Q: The target is an SCP2 domain-containing protein from Pseudonocardiaceae: MEFMSQEHVEAMNELLTGSEEVSVAARKLPREYVLGYELTDGPADGATVHWQLRFGTGGTTFALTAVPDADVLLRGDWRVALTAMARNRRSEEQVDDGLVADGDMESLMAAVGEQFAVARKVATLETTFPV

The starting binder is a nanobody, numbered sequentially along its chain: EVQLVESGGGLVQAGGSLRLSCAASGRSISDYNMGWFRQAPGKERTFVARIYNILGFTYYADSVKGRFTISRDNAKNTVYLQMNSLKPEDTAIYYCAATEDYGSVEDYDYWGQGTQVTVSS

A model of the two together, with the target as the first chain:
């Protein structure tokens, strides 16, 4: 399946919803937190690509929609970001994804870092990158 | 339980560049948020940079933003600090550190022994 396609997001959300480990971690949160992505010059005629990750008190979910009220919004070029993500999955050394945070990334990581790490462990799937 | 060993320090002219390495053993660095700190003679140890184990997010002290870059290579179990446009004020012992916590950028559980960087005028 293609990375961050509708099929990929649905598959990840099924794993997250079915995970007791995700639910246990989520219950530690005092409120919902939202991380958004805004990726410009996307593959559909340059249209902006939107992702969101919601760290709710009942669990973590992904969606392919814009999030105007994100606690942090990551902005960058779609091709640069996905090329870096694909390379970082395969490469020996991490490369810069070009993403710039709007919002307090340090506070977000302090609040939801544990929940994010659990979600990544539970919902990592084999994907192909569209770059 | 993770052991950290810094290397790559040395003497460099102002305006020059240096790349520090932090080789980890015992555990994978993918389990940790990693950081660099520095201590100038007679001063307290201060935060330089952090790289999170999630999405590769980085955070820098204001004094090094735009000049220093933290990165990691999980396959080599190594963290790097690329230091460019070095100034005499960057002279310090540089320490690598690791934590499983996502809180304060200044709180770390495991530390290396340090590597000396000296920037001459």
């Amino acid at each position: 399946m293609e990375f961050m396609s509708q099929e990929h997001v649905e598959a990840m959300n099924e794993l997250l919803t079915g995970s007791e480990e995700v639910s246990v971690a989520a219950r530690k949160l005092p409120r919902e937190y939202v991380l958004g992505y805004e990726l410009t010059d996307g593959p559909a005629d340059g249209a902006t690509v939107h992702w969101q990750l919601r760290f709710g008190t009942g669990g973590t979910t992904f969606a392919l929609t814009a999030v105007p009220d994100a606690d942090v919004l990551l902005r960058g070029d779609w091709r640069v970001a996905l090329t870096a993500m694909a390379r970082n999955r395969r490469s020996e050394e991490q490369v810069d994804d070009g993403l710039v945070a709007d919002g307090d990334m340090e506070s977000l990581m302090a609040a939801v870092g544990e929940q994010f790490a659990v979600a990544r462990k539970v919902a990592t799937l084999e994907t192909t990158f569209p770059v | 339980e993770v052991q950290l060993v810094e290397s790559g320090g040395g003497l460099v002219q102002a305006g020059g560049s240096l790349r520090l390495s932090c080789a980890a053993s015992g555990r994978s660095i993918s389990d940790y948020n990693m950081g660099w700190f520095r201590q100038a003679p007679g001063k307290e140890r201060t935060f330089v940079a952090r790289i999170y184990n999630i999405l590769g997010f980085t955070y820098y002290a204001d004094s090094v933003k735009g000049r220093f870059t933290i990165s990691r290579d999980n396959a080599k179990n190594t963290v790097y600090l690329q230091m460019n446009s070095l100034k005499p004020e960057d002279t310090a012992i540089y320490y690598c550190a690791a934590t499983e916590d996502y809180g304060s950028v200044e709180d770390y559980d495991y530390w290396g022994q340090g590597t000396q960087v000296t920037v001459s005028s």

A: All structures and binding outcomes here come from computation, and none is measured.

Q: Is the binder replacement N53->R, in CDR2, deleterious to binding of the target?

A: Yes, it is predicted to be deleterious. Both residues hydrogen-bond to the target's R120 through their backbone, so arginine adds no contact, while the binder's Y102 loses touch with the target's E114. A positive charge near R120 may be unwelcome.

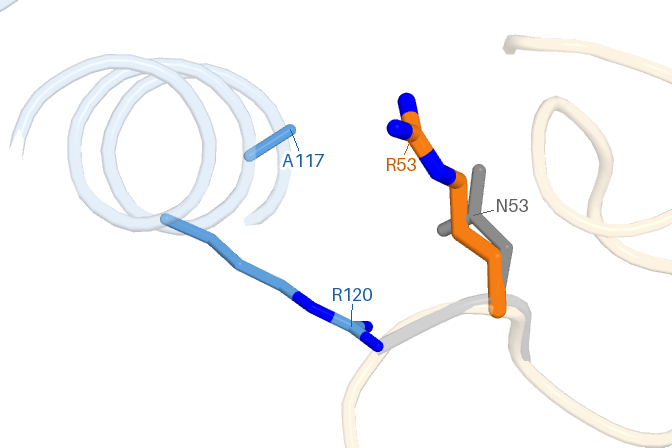
N53->R beside the target's A117 and R120, with the old side chain gray, the new one orange and target residues blue. Throughout, dashed lines are the polar contacts of just the one model drawn; some don't hold up in repeat predictions, and the text doesn't count them.

Q: How would you classify the effect of Y59->F, in CDR2, on affinity: enhancing, neutral or detrimental?

A: Neutral, as modelled. Either ring rests against E106 on a target helix, so the tyrosine hydroxyl seems dispensable. The binder's F57 also loses contact with the target's L74, at no evident cost.

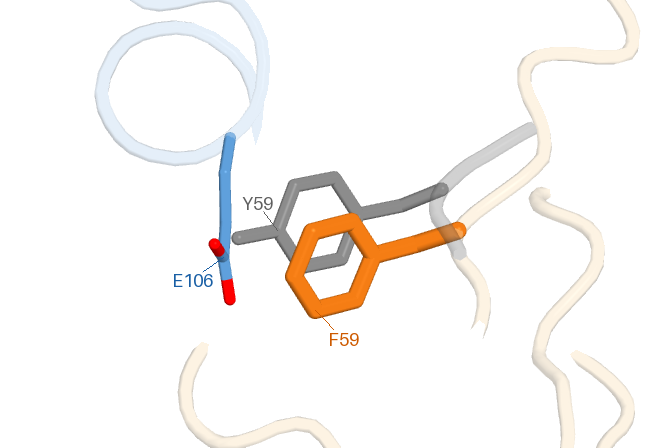
Y59->F beside the target's E106.

Q: I need a binder at least as good as the running best. Does Y52->S, in CDR2, clear that bar?

A: No, it is predicted to fall far short. Tyrosine lies against the target's M109, whereas with serine the binder has no reliable modelled placement. That leaves no new contacts to interpret, but a small polar side chain probably cannot replace a broad ring against methionine.

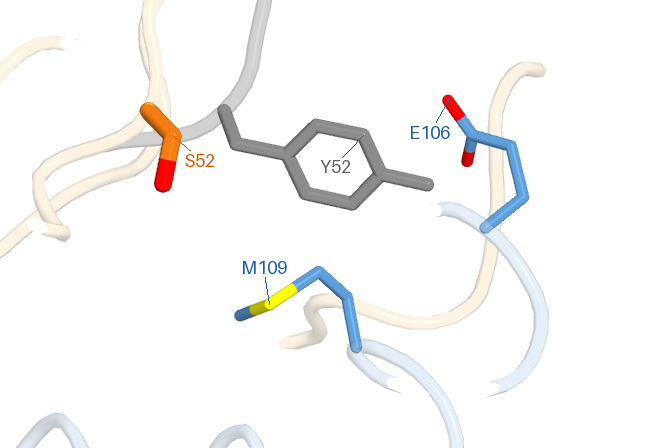
Y52->S with the target's E106 and M109.

Q: Would I51->E, in CDR2, hurt the binder's grip on the target?

A: No, predicted binding holds steady. Isoleucine and glutamate both only graze Q94 in a target loop, which may explain why even a new charge matters little. The binder's F57 again parts from the target's L74.

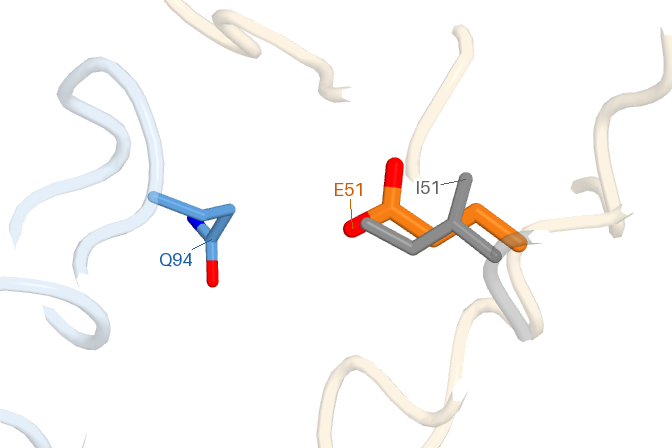
I51->E near the target's Q94.

Q: Does V105->A, in CDR3, render the binder less effective?

A: No, it is expected to be about equally effective. Valine touches the target's E106, while the shorter alanine makes no lasting target contact. A nonpolar touch on a charged side chain apparently contributes little here.

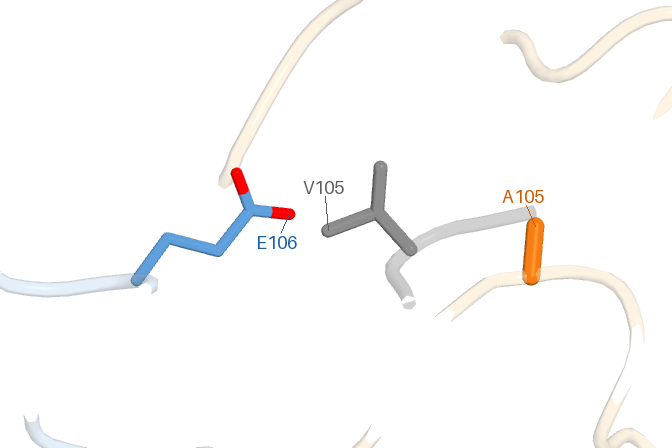
V105->A near the target's E106.

Q: Is G56->N, in CDR2, harmful or helpful to the complex?

A: Helpful, by prediction, and this design becomes the running best. Glycine makes a backbone hydrogen bond to the target's Q94; asparagine instead lies against that residue, and the binder's F57 leaves the target's L74. A modest polar side chain may fit this polar loop more closely than bare backbone does.

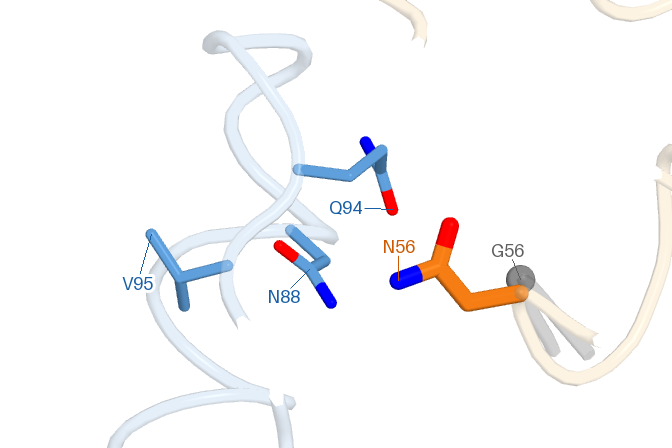
G56->N with the target's N88, Q94 and V95.

Q: With N56 in place, is Y102->H, in CDR3, deleterious to binding?

A: Yes, strongly so in the prediction. Tyrosine covers the target's helical G113, E114 and A117, while histidine keeps only G113 and A117. The binder's framework residues D73 and A75 also lose hydrogen bonds to the backbone of the target's E93 and S91, respectively. Glycine and alanine leave a flat helix surface, which the smaller, more polar ring probably covers less well.

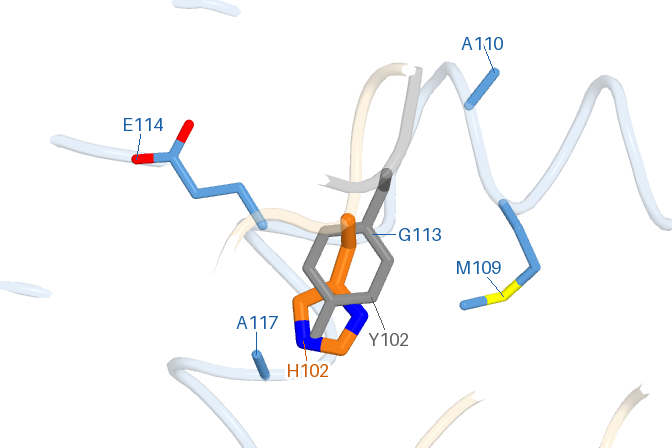
Y102->H with the target's M109, A110, G113, E114 and A117.

Q: Is F57->A, in CDR2, enhancing, neutral or detrimental for affinity?

A: Neutral, according to the prediction. Phenylalanine touches the target's M105, E106 and M109, and alanine retains only M105. Despite its reach, the plain ring seems to add little, so F57 stays without being essential.

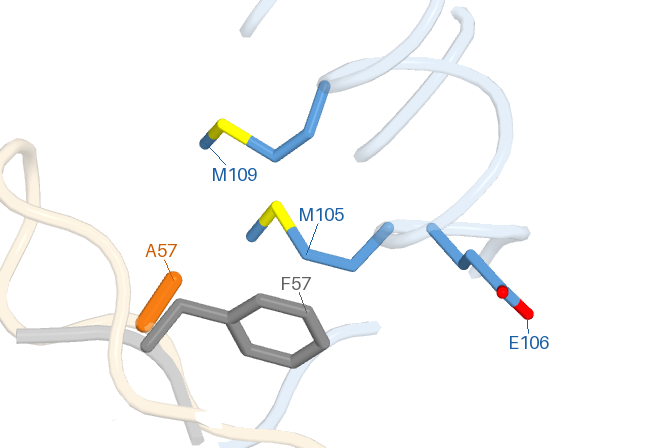
F57->A with the target's M105, E106 and M109.

Q: Does a design combining N53->T and L55->G, both in CDR2, at least match the running best?

A: No, its predicted binding falls well short. Threonine keeps the backbone hydrogen bond to the target's R120 and adds another. Glycine, however, gives up leucine's contacts with the target's L35, M105, M109 and F116, and the binder's S71, R72 and D73 lose contacts with the target's E93 and Q94. Vacating that hydrophobic patch is a plausible cause, though the two replacements cannot be judged separately.

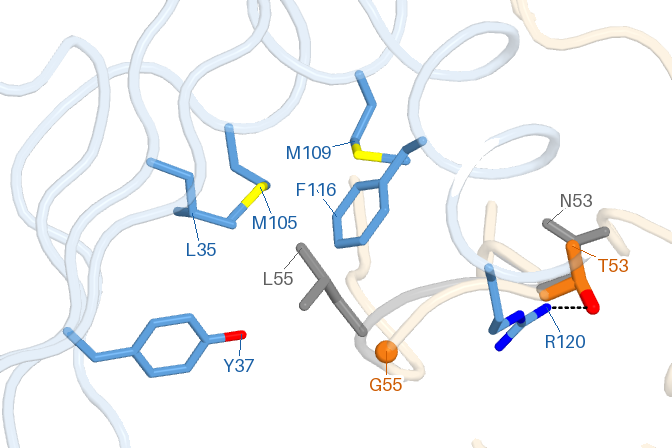
N53->T and L55->G with the target's L35, Y37, M105, M109, F116 and R120.

Q: Would L55->R on its own hurt the binder's grip?

A: Yes, it is predicted to weaken binding. Arginine keeps the target's F116 and both touches and hydrogen-bonds to Y37 on a strand, but loses L35, M105 and M109. Elsewhere, the binder's F57 gains the target's L74 and F116, while its A75 loses the backbone bond to the target's S91. The new contacts probably cannot repay placing a charge in such oily surroundings.

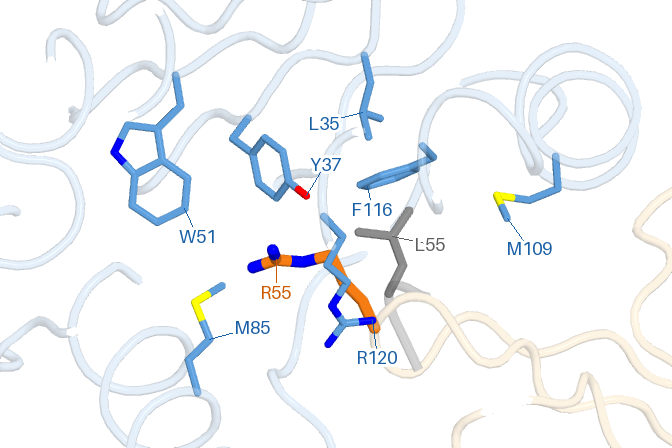
L55->R with target residues including L35, Y37, M109 and F116.

Q: Do I54->T and N56->D together, in CDR2, render the binder less effective?

A: Yes, far less effective as modelled. Isoleucine touches the target's M109, G113, F116 and R120, of which threonine keeps only F116. Aspartate still lies against the target's Q94 and adds a hydrogen bond to N88, but the binder's R72 and D73 lose bonds to the target's loop backbone. Lost hydrophobic coverage, a negative charge near that acidic loop, or both could be responsible.

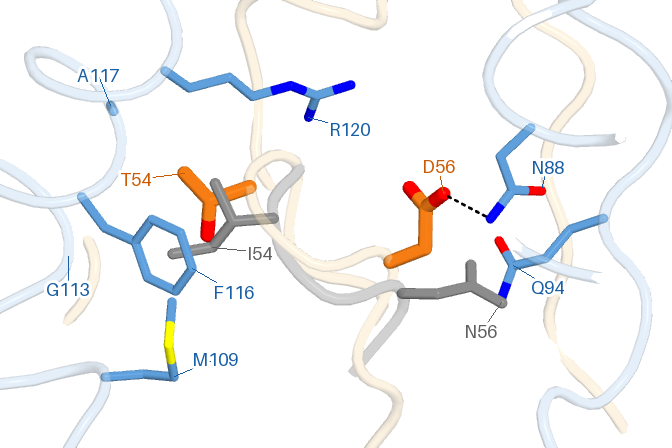
I54->T and N56->D with target residues including N88, Q94, M109, G113, F116 and R120.

Q: Is pairing Y52->E with N56->Y harmful or helpful to the complex?

A: Very harmful, the prediction says. Glutamate still touches the target's M109, though a carboxylate is a poor partner for methionine. The new tyrosine keeps the target's Q94 and adds packing and a hydrogen bond with N88. Meanwhile the binder's F57, S71 and R72 lose contacts with the target's M109, E93 and Q94, respectively. Losing the ring at 52 fits the serine result, but the bulkier residue at 56 may also contribute.

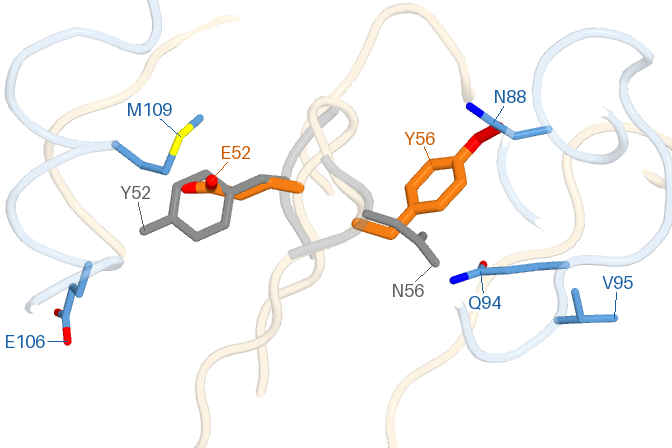
Y52->E and N56->Y with the target's N88, Q94, V95, E106 and M109.

Q: Is F57->Y deleterious to binding of the target?

A: No, it is predicted to be advantageous, and it joins N56 in the running best. Tyrosine keeps the target's M105 and E106, gives up M109 and forms a hydrogen bond to E106. Since removing the ring changes little, the benefit plausibly comes from the hydroxyl, which suits a glutamate beside a hydrophobic patch.

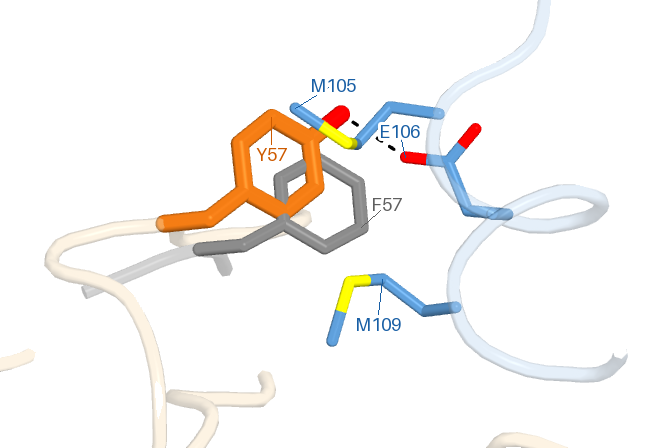
F57->Y with the target's M105, E106 and M109.

Q: How would you classify the effect of Y52->L on affinity?

A: Detrimental, as computed. Leucine still contacts the target's M109, and the binder's L55 gains that contact too, but the binder's Y57 loses its hydrogen bond to the target's E106. Hydrophobic bulk seems to do part of the job at 52, as the setback is milder than with serine, while the tyrosine ring may also support its neighbors.

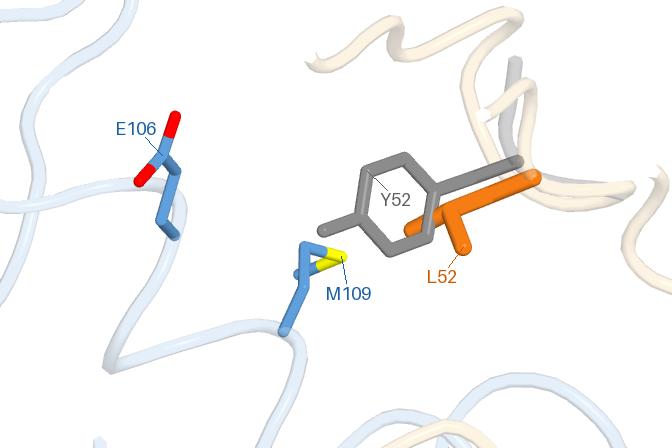
Y52->L with the target's E106 and M109.

Q: I still need to match the running best. Does I51->V with L55->I clear that bar?

A: Yes, it is predicted to surpass it, and both replacements are carried forward. Valine only brushes the target's Q94, as isoleucine does. At 55, leucine in the running best touches just the target's F116, whereas isoleucine also reaches M105 and M109. Its different branching may fit that patch better, but neither replacement is tested alone, so the credit belongs to the pair.

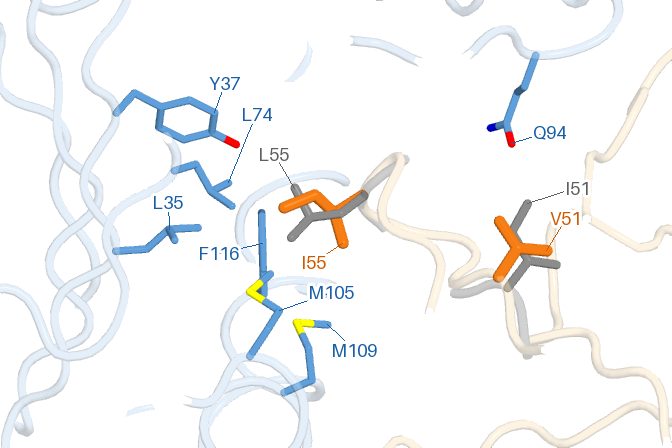
I51->V and L55->I with target residues including Q94, M105, M109 and F116.

Q: Would Y59->R hurt the binder's grip?

A: No, binding is expected to stay about the same, so Y59 remains. Arginine keeps the contact with the target's E106 and adds a salt bridge, while the binder's D73 loses its hydrogen bond to the backbone of the target's E93. These may cancel, or the cost of stripping water from the charges may offset their pairing.

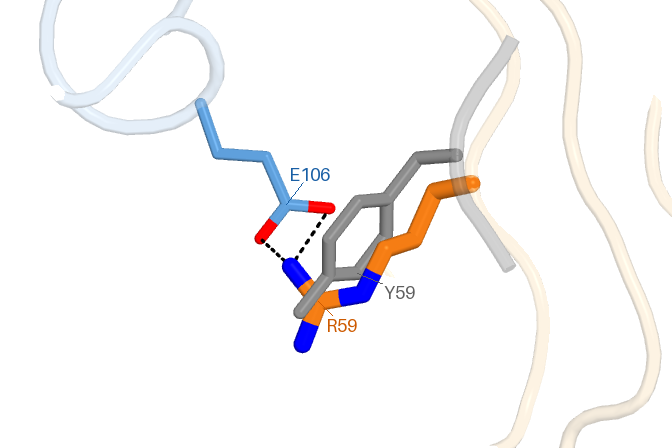
Y59->R beside the target's E106.

Q: Does Y102->R render the binder less effective?

A: Yes, much less effective in the prediction. Tyrosine lies across the target's M109, G113 and A117, whereas arginine only skims M109, G113 and E114. The binder's I54 and N56 also lose hydrogen bonds to the target's R120 and V95, and its I55 leaves the target's M105. Together with histidine, this suggests the surface prefers a broad, uncharged ring.

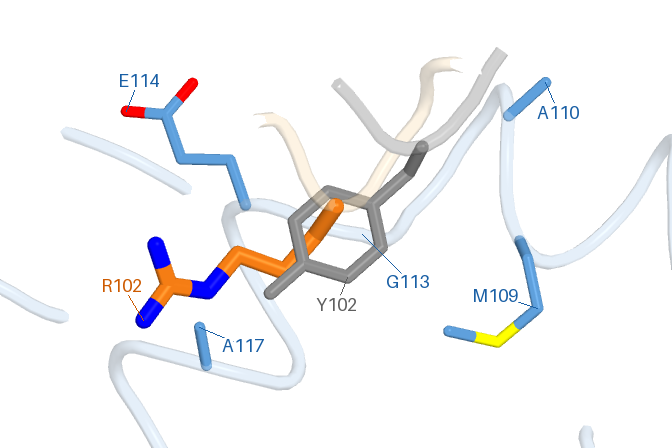
Y102->R with the target's M109, A110, G113, E114 and A117.

Q: Which design is best overall?

A: The one carrying I51->V, L55->I, G56->N and F57->Y, which is predicted to bind far better than the start and has a confidently modelled interface: EVQLVESGGGLVQAGGSLRLSCAASGRSISDYNMGWFRQAPGKERTFVARVYNIINYTYYADSVKGRFTISRDNAKNTVYLQMNSLKPEDTAIYYCAATEDYGSVEDYDYWGQGTQVTVSS

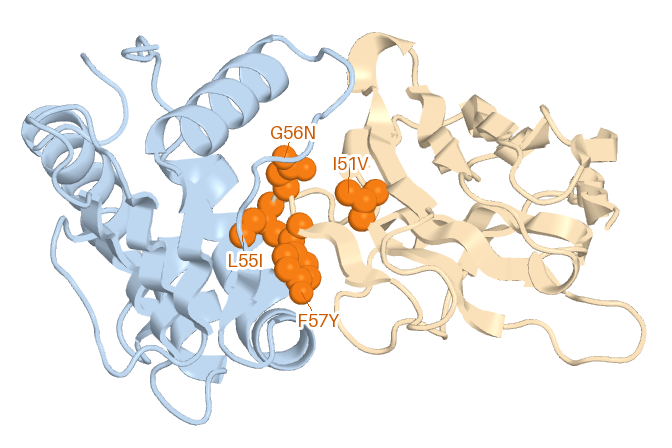
The whole final complex, with the target pale blue, the binder pale orange and side chains that differ from the start as orange spheres.

Q: What does this target want from a binder?

A: The predictions favor hydrophobic coverage of the target's helical surface at M105, M109, G113, F116 and A117. The binder supplies it with tyrosines at 52 and 102 and branched nonpolar residues at 54 and 55, although the evidence for I54, and for isoleucine over leucine at 55, comes from paired replacements. Tyrosine is also favored at 57, but its hydrogen bond to the target's E106 is absent from the final model, so the reason remains uncertain.

The target's loop favors polar partners. In the final model, the binder's N56 touches Q94 and D97 and hydrogen-bonds to the backbone of V95. From the binder's framework, R19 forms a salt bridge with the target's E93, and S71, R72 and D73 hydrogen-bond to E93 or Q94.

Binder positions 51, 59 and 105 appear tolerant of the replacements tried. The predictions argue against giving up tyrosine at 52 or 102, stripping hydrophobic bulk from 54 or 55, and placing arginine at 53 or 55. An added hydrogen bond or salt bridge does not by itself ensure better predicted binding.